Interviewer: The target is a MerR family transcriptional regulator from Sinobaca, possibly a single domain of it.

Target sequence: MLQIKEAAEAAGISVRTLHHYDDIGLLVPSIRTESGYRLYNDDEMDRLQQILLLRDAGVPLATIKTMPALTTEEQVSMLAGHKERLRARQQQIEEMIRTIDRTIRHHKGEKTMNNPDKFKGFDFSTNPYEKEAQKRWGREKVNAVNRNVNQWSENEQERFNDIYRSLAEVRREDPGSDEVQQRIGHWYDLLQTIGEYPPEVFISLGRMYTEDERFTKNIDQFGDGLAVFMQEAMRIYGNARLSS

Starting binder: QKKADKNFFFSFAQIVLAPLLEDVPDDDEREEIYERLDKFLDLFDEFDDFDIDDLKEFIFYILSN

Predicted starting complex, target first:
């Protein structure tokens, strides 16, 4: 049985981290002293070691918290999926390293060959995919993407969340009703402040909400079925604007 | 520099991608873009916050070869 300071020292972490784990229900010590201090038994220290191993492997704390309720097969499946995500990130990092290595070799070659001042025009801060996208889509499309991305702010995040909450309140009503269509209109109006969003693009955005479970999951955190509801409501709104 | 939660990151990415995907006339090419999107979303589903460089890398990876 270890008090919290001893448990933290044994695990190589802060007392604040153990308080945090208790507060979020990730690791809740079952026993306290008469004075109310936390005591960690051997099983809880084993659990802490497992938590730290998974955290260091990049598994989100929320996922780690749910793992004890999973079957062995479910845990294996979740960890296998996480492993494949780590491999994809490894490939991405390796590609970035290869890009840097090519850039270094070019600079060494330019110096050896008495290069005219060609270091100029090489932008090491550029996203490696940006140049390839520019070749495919053109400079103007890439510039528009950069402008849209650079406009994001915490204020925009709150405005989006307010729209999702407003629509979630009515998600069990008829998507074509006047009240729902008025609230969808607020969403449409917000998007017009970001760029040109004609009715056909608005309908297509609504389809994206349900075409990938990760998009659906993120929208449905505001209410079950919100993504499907928004897709249908946006389709109705956009089609009405396409009609004469 | 600036940080956004996962919901905002995915929502804003969809808003940026939607008009661009309307410019792709070939259904097979559009599905290839969705396959790249699927791979990248698997990578980023494990994180809780993102910065602007993550968003740019995501968008331009989706739009590249």
């Amino acid at each position: 049985m270890l008090q919290i300071k001893e448990a933290a020292e044994a695990a190589g972490i802060s007392v604040r981290t153990l308080h945090h784990y208790d507060d979020i229900g990730l690791l809740v010590p079952s026993i306290r002293t008469e004075s109310g201090y936390r005591l960690y038994n051997d099983d809880e220290m084993d659990r802490l070691q497992q938590i730290l191993l998974l955290r260091d492997a990049g598994v989100p704390l929320a996922t780690i918290k749910t793992m004890p309720a999973l079957t062995t097969e479910e845990q294996v499946s979740m960890l296998a999926g996480h492993k494949e995500r780590l491999r994809a990130r490894q490939q991405q990092i390796e590609e970035m390293i290869r890009t840097i290595d090519r850039t270094i070799r070019h600079h060494k070659g330019e110096k050896t060959m008495n290069n005219p001042d060609k270091f100029k025009g090489f932008d090491f801060s550029t996203n490696p995919y940006e140049k390839e996208a520019q070749k495919r889509w053109g400079r103007e499309k890439v510039n528009a993407v950069n402008r849209n991305v650079n406009q994001w702010s915490e204020n925009e995040q709150e405005r989006f969340n307010d729209i999702y909450r407003s629509l979630a309140e009515v998600r069990r009503e008829d998507p074509g009703s006047d009240e729902v269509q008025q609230r969808i209109g607020h969403w449409y109006d917000l998007l017009q402040t970001i760029g040109e969003y004609p009715p056909e693009v608005f309908i297509s955005l609504g389809r994206m909400y349900t075409e990938d479970e990760r998009f659906t999951k993120n929208i449905d955190q505001f209410g079950d079925g919100l993504a499907v509801f928004m897709q249908e409501a946006m389709r109705i709104y956009g089609n009405a604007r396409l009609s004469s | 520099q600036k940080k956004a939660d996962k919901n905002f990151f995915f929502s804003f990415a969809q808003i940026v991608l939607a008009p661009l995907l309307e410019d792709v006339p070939d259904d097979d090419e559009r599905e290839e873009i969705y396959e790249r999107l699927d791979k990248f979303l698997d990578l980023f589903d494990e994180f809780d916050d993102f910065d602007i460089d993550d968003l740019k890398e995501f968008i331009f990876y989706i739009l590249s070869n």

Designer: All structures and binding outcomes here are computed predictions, and none has been measured.

Interviewer: The first round changes the binder with Phe10→Glu, Leu17→Ser and Tyr34→Arg. What happens?

Designer: It is expected to be a weaker binder, so the starting design remains the template. In helix 1, Phe10 lies against the target's Phe215 and Asn218. Glu10 forms a salt bridge with target Arg214 and a hydrogen bond to Asn218, but leaves Phe215, which may cost more than those bonds return. Positions 17 and 34 make little contact either way.

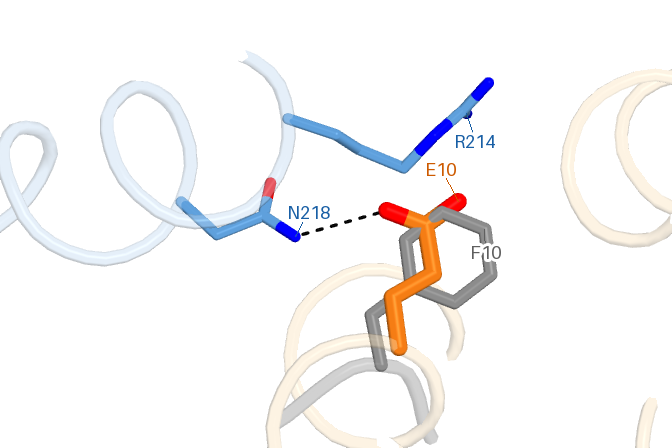
Phe10→Glu beside target Arg214 and Asn218, with the old side chain gray, the new one orange and target residues blue. Here and below, any dashes link polar atoms that lie close in one sampled model; the text counts only contacts that most of the models share.

Interviewer: What about Leu43→Met with Glu57→Asp?

Designer: Predicted binding is about the same, and the template stays. Position 43, in helix 2, has no lasting contact before or after. In helix 3, the shorter Asp57 gives up packing on target Tyr129 and hydrogen-bonds to Asn127, while binder Lys56 loses its bond to that asparagine. The exchange may simply balance out.

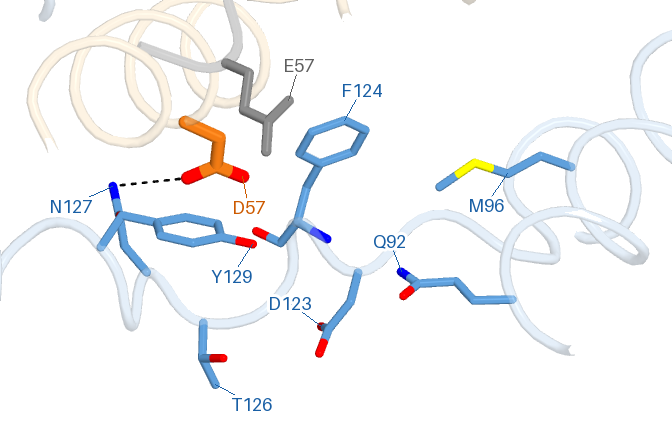
Glu57→Asp near target Asn127 and Tyr129.

Interviewer: And Ser11→Asn with Gln14→Pro, both in helix 1?

Designer: This pair is expected to make a stronger binder and becomes the template. Position 11 switches its hydrogen bond from target Tyr164 to Asn218. Pro14 keeps the glutamine's contacts with target Met208 and Phe215, though not Tyr209. Proline often disrupts helices, but its compact, nonpolar ring may suit this greasy patch. Either mutation could be responsible.

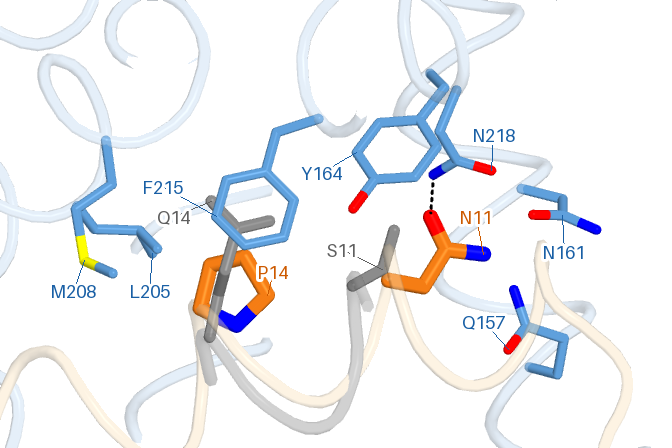
Ser11→Asn and Gln14→Pro among target Tyr164, Met208, Phe215 and Asn218.

Interviewer: How does that template take Phe12→Leu, Pro14→Ala and Tyr34→Arg?

Designer: We expect a weaker binder and keep the template. All three lose packing. Leu12, in helix 1, holds target Val149 but drops Asn148 and Trp152, and Ala14 holds Phe215 but drops Met208. In this template, Tyr34 of helix 2 rests on target Arg16 and His20. Arg34 leaves both, perhaps repelled by Arg16.

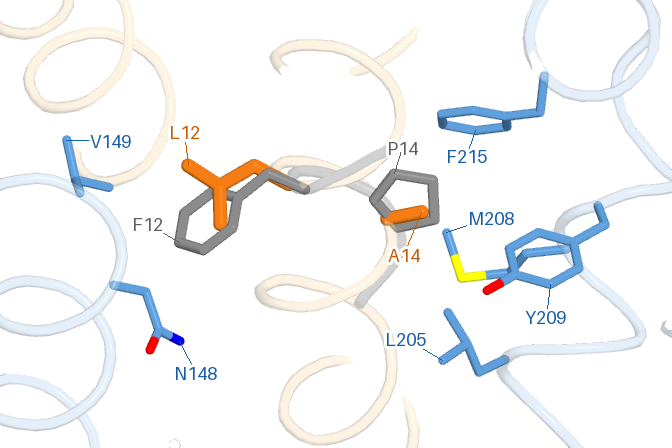
Pro14→Ala and Phe12→Leu near target Val149, Met208 and Phe215.

Interviewer: What comes of Pro14→Gly with Asn65→Gln?

Designer: A weaker binder is predicted, so neither is kept. Gly14 only grazes target Met208 and Phe215, and the binder shifts position. Residue 65, at the tail, is marginal in both forms. Together with the alanine variant, this suggests that position 14 needs enough side chain to fill the patch.

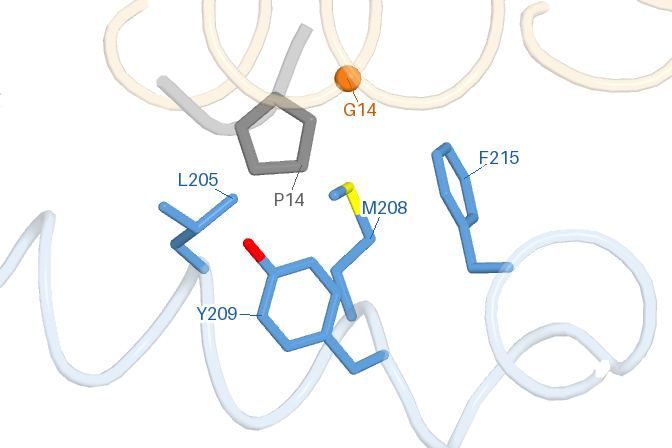
Pro14→Gly beside target Leu205, Met208, Tyr209 and Phe215.

Interviewer: Suppose we take Leu20→Pro, Asp27→Leu and Leu41→Met.

Designer: That is expected to be a much weaker binder, with no reliable bound arrangement, and is dropped. In the template, Leu20 of helix 1 sits on target Trp137 and Lys141. In helix 2, Asp27 meets target His20 and Ile24, and Leu41 meets Asp212, Arg214 and Phe215. A second proline beside binder Pro19 might distort helix 1, but the new contacts are unknown.

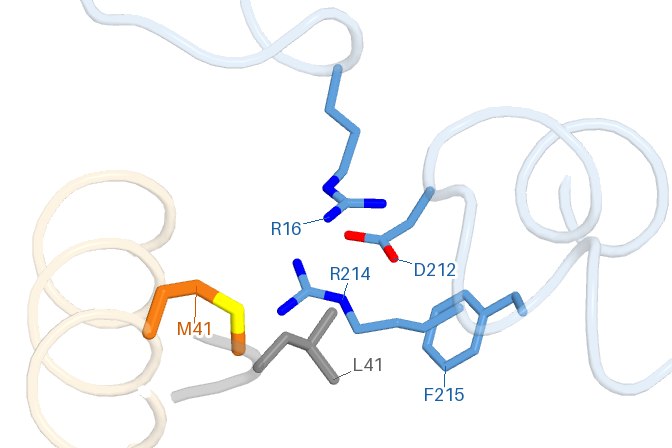
Leu41→Met overlaid on the template's pose, near target Asp212, Arg214 and Phe215.

Interviewer: How about Phe12→Trp, Ile15→Asp and Glu31→Gln?

Designer: The prediction is a weaker binder, leaving the template in place. Ile15, in helix 1, nestles among target Phe160, Leu191, Tyr197 and Leu205. Asp15 hydrogen-bonds to Tyr209 but loses much of that packing, and burying a charge is usually costly. Trp12 retains only target Trp152. In helix 2, Gln31 replaces a salt bridge to target Arg55 with a hydrogen bond.

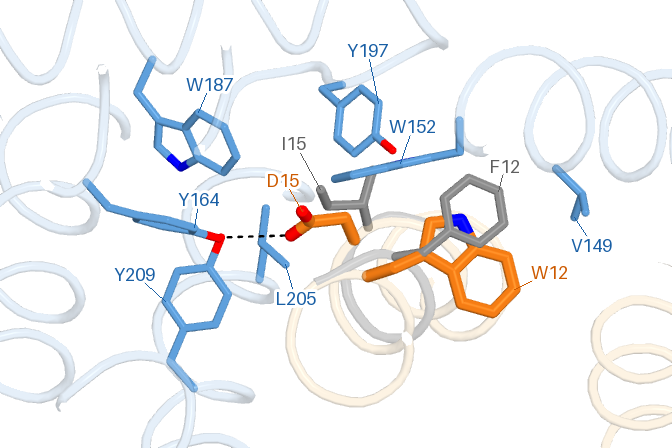
Ile15→Asp and Phe12→Trp among target Trp152, Tyr197, Leu205 and Tyr209.

Interviewer: Where do Phe8→Glu, Phe10→Tyr and Ala18→Val lead?

Designer: To an expected stronger binder, which becomes the template. All three sit in helix 1. Val18 extends alanine's contact with target Leu205 to Ser204 and Met208, plausibly filling spare room. Tyr10 preserves the ring's packing on target Arg214, Phe215 and Asn218. Glu8 merely brushes target Trp152, which Phe8 packs against, so a ring seems dispensable there. The individual contributions remain unknown.

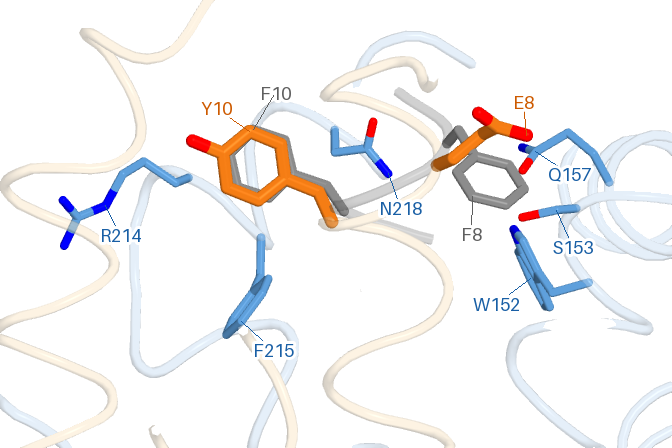
Phe10→Tyr and Phe8→Glu near target Trp152, Gln157, Arg214, Phe215 and Asn218.

Interviewer: What do Lys2→Arg and Glu29→Met do?

Designer: They leave expected binding essentially unchanged and are not adopted. Arg2, in the opening loop, only skims the target around Trp152. In helix 2, Met29 gives up a salt bridge to target Arg136 but packs on both Arg136 and Trp137. Binder Glu32 takes over the bridge, which may compensate.

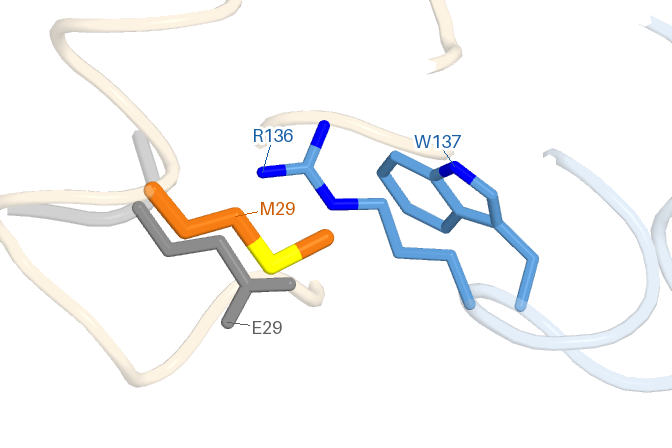
Glu29→Met beside target Arg136 and Trp137.

Interviewer: And the combination of Leu21→Gln, Arg36→Asn and Tyr61→Val?

Designer: A far weaker binder is expected, with no dependable placement on the target, so the template stands. Removing Arg36 from helix 2 should relieve repulsion from target Arg136. However, Tyr61 in helix 3 packs on target Tyr129, and valine lacks its ring. Leu21, in helix 1, hardly reaches the target and might instead support the binder's fold. The contacts don't settle the cause.

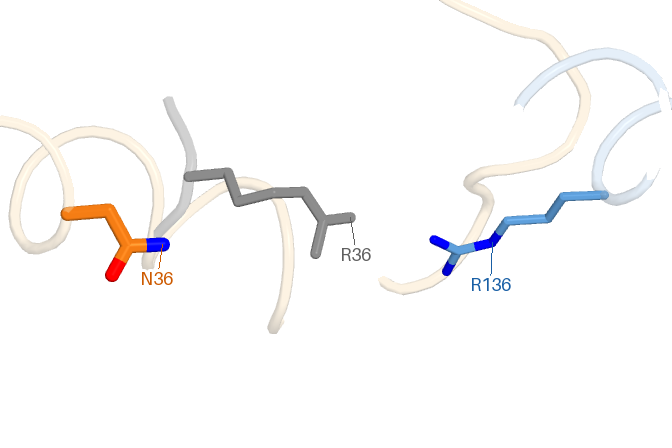
Arg36→Asn overlaid on the template's pose, near target Arg136.

Interviewer: What is the result of Lys2→His with Leu41→Glu?

Designer: It is predicted to be a much weaker binder and is set aside. His2 gains packing on target Trp152, Ser153 and Glu154, and Glu41 gains a salt bridge to Arg214. But position 41 loses target Phe215 and its backbone hydrogen bond with Arg214. As at position 10, a salt bridge seems a poor substitute for nonpolar contact here.

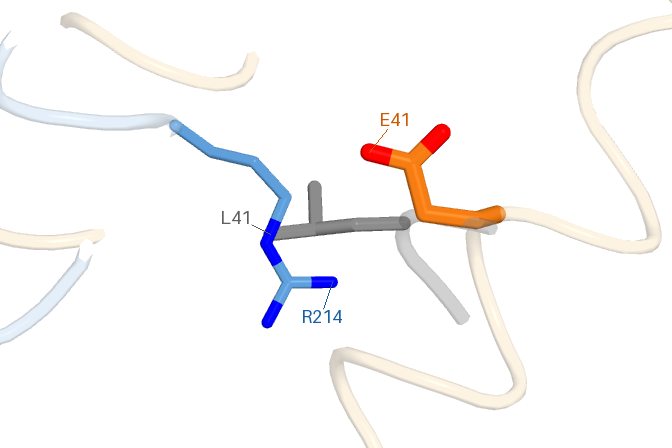
Leu41→Glu beside target Arg214.

Interviewer: How do Phe12→Ile, Arg30→Glu and Ile52→Thr fare?

Designer: They give an expected much weaker binder with no credible docked structure, so we keep the template. There, Phe12 and helix 3's Ile52 both touch target Val149, while Arg30 in helix 2 lies on target His20. Shrinking the first two together may undermine a shared hydrophobic contact, though the charge reversal could also matter.

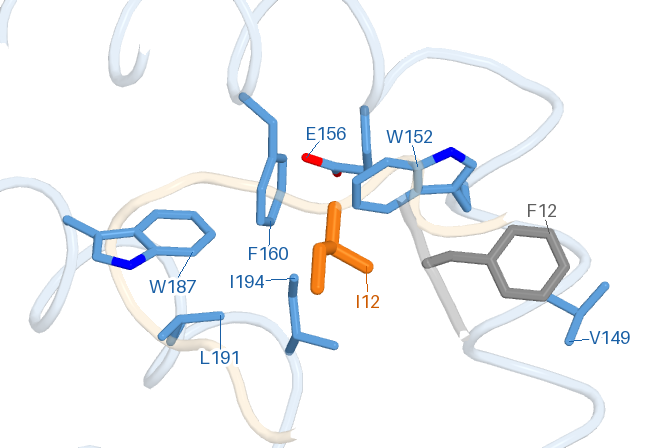
Phe12→Ile overlaid on the template's pose, near target Val149 and Trp152.

Interviewer: Take Asp38→Gly, Leu55→Phe and Phe60→Ile.

Designer: This variant is expected to be a far weaker binder and is discarded. Phe60, in helix 3, spans target Tyr129, Glu130, Ala133, Val142, Val145 and Asn146. The smaller Ile60 loses Ala133, Val142 and Asn146. Gly38 removes a hydrogen bond to target Ser14 and a salt bridge to Arg16, and may loosen helix 2. Neither residue at 55 makes lasting contact.

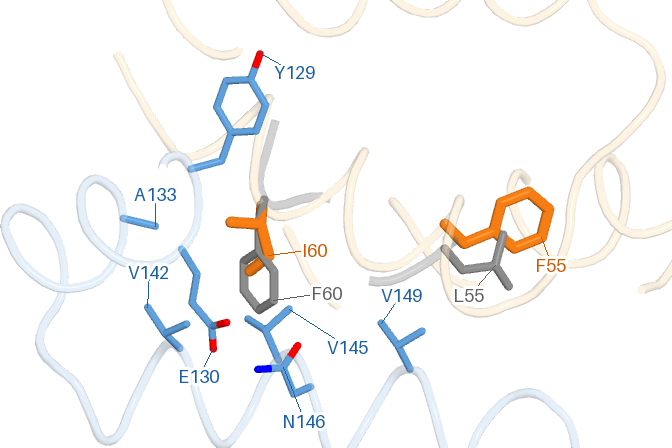
Phe60→Ile and Leu55→Phe near target Tyr129, Ala133, Val142, Val145 and Val149.

Interviewer: What about Phe12→Leu, Glu29→Met and Tyr61→Phe?

Designer: Together they are expected to yield a stronger binder, our new template. This time Leu12 keeps both target Val149 and Trp152, so its earlier showing may reflect the mutations around it. Met29 again reaches target Trp137 while binder Glu32 pairs with Arg136. Phe61 stays on target Tyr129 without needing a hydroxyl. Binder Asn11 and Ala13 also gain packing, on target Phe160 and Phe215 respectively. No single mutation can take the credit.

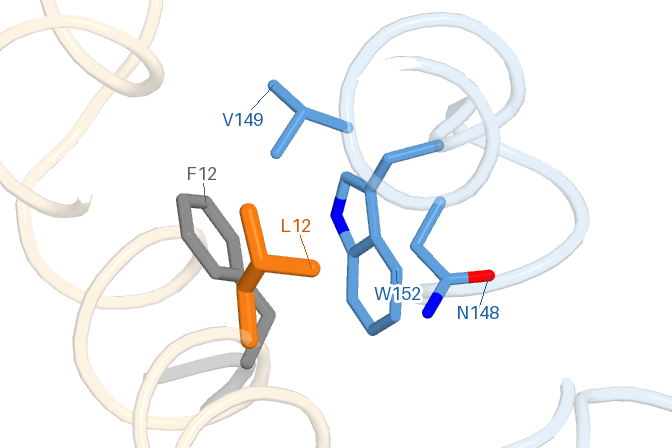
Phe12→Leu beside target Asn148, Val149 and Trp152.

Interviewer: How does it respond to Tyr10→Lys, Leu37→Phe and Glu57→Ile?

Designer: A much weaker binder is predicted, and none carries forward. The contacts explain little. Lys10 keeps tyrosine's partners, Phe37 in helix 2 still touches target Arg16 and Phe215, and Ile57 adds target Thr103 to Asn127. Lysine's charge may be unwelcome beside target Arg214, and binder Asn11 loses its contact with Phe160 and its hydrogen bond to Tyr164.

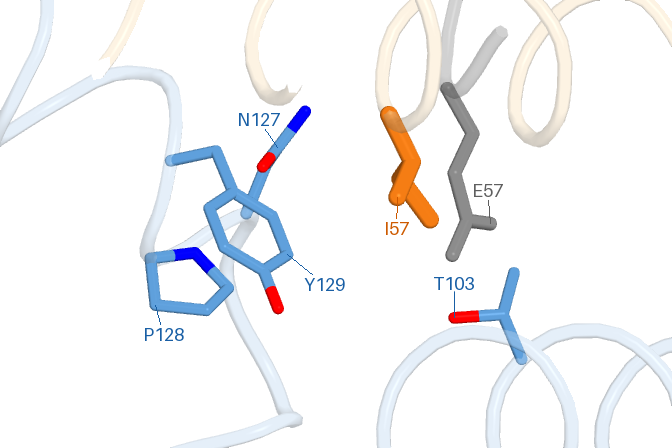
Glu57→Ile near target Thr103, Asn127, Pro128 and Tyr129.

Interviewer: What happens with Glu8→Met, Leu41→Tyr and Phe60→Glu?

Designer: We expect a far weaker binder, so the template holds. Glu60 retains only target Val142 from phenylalanine's broad footprint, probably a poor fit for that largely nonpolar site, and the binder shifts. Tyr41 still touches target Arg214 and Phe215 but loses the backbone hydrogen bond. Met8 keeps target Gln157 and leaves Trp152.

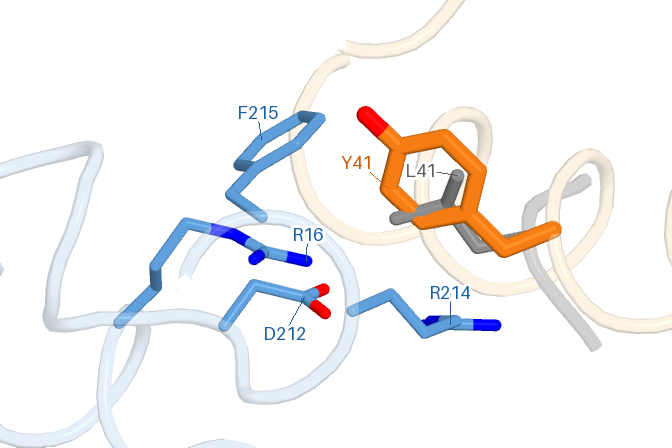
Leu41→Tyr near target Arg16, Asp212, Arg214 and Phe215.

Interviewer: And Tyr10→Glu, Glu35→Met and Phe61→His?

Designer: That set is expected to be a weaker binder and is not kept. Glu10 holds only target Asn218, losing Arg214 and Phe215, which again suggests a ring suits this position. Met35, in helix 2, forfeits a salt bridge to target Arg55. His61 stays on target Tyr129 and adds Met96.

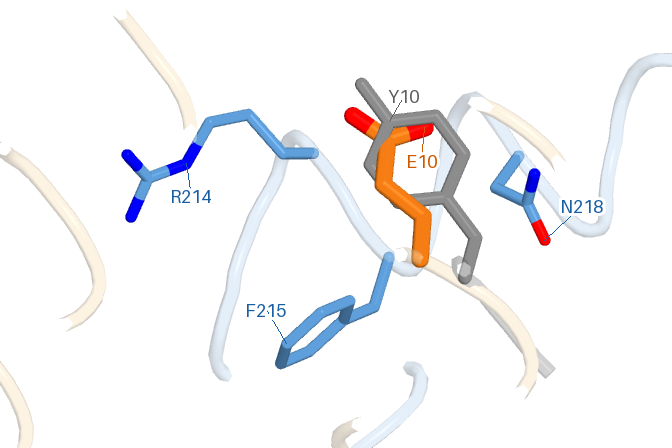
Tyr10→Glu beside target Arg214, Phe215 and Asn218.

Interviewer: Which design comes out best overall?

Designer: The template carrying Phe8→Glu, Phe10→Tyr, Ser11→Asn, Phe12→Leu, Gln14→Pro, Ala18→Val, Glu29→Met and Tyr61→Phe. It is expected to be a much stronger binder than the starting design, and its interface is modelled with confidence.

Final binder: QKKADKNEFYNLAPIVLVPLLEDVPDDDMREEIYERLDKFLDLFDEFDDFDIDDLKEFIFFILSN

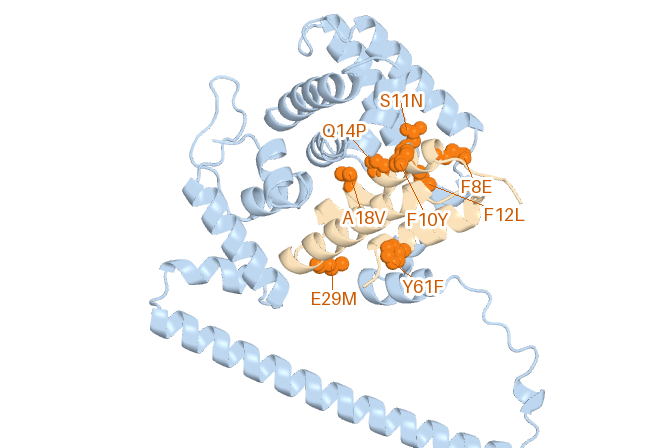
The final complex, with the target pale blue, the binder pale orange and side chains that differ from the start as orange spheres.

Interviewer: So what does this target want from a binder?

Designer: The predictions favor close nonpolar packing along helix 1: an aromatic ring at 10 against target Phe215, leucine or phenylalanine at 12 against Val149 and Trp152, proline at 14 and valine at 18 against Met208, and isoleucine at 15 among Phe160, Tyr197 and Leu205. Binder Asn11 supplies hydrogen bonds to target Gln157, Tyr164 and Asn218.

In helix 2, they favor Leu41 against target Arg214 and Phe215, with acids facing the target's arginines: Glu31 and Glu35 at Arg55, Glu32 at Arg136, and Asp38 at Arg16. In helix 3, they favor Phe60 between target Tyr129 and Val145, with phenylalanine or tyrosine at 61.

The predictions argue against charges at binder positions 10, 15, 41 and 60, smaller side chains at 14 and 60, and trading hydrophobic packing for a salt bridge. Because every round combines mutations, each of these preferences is an inference.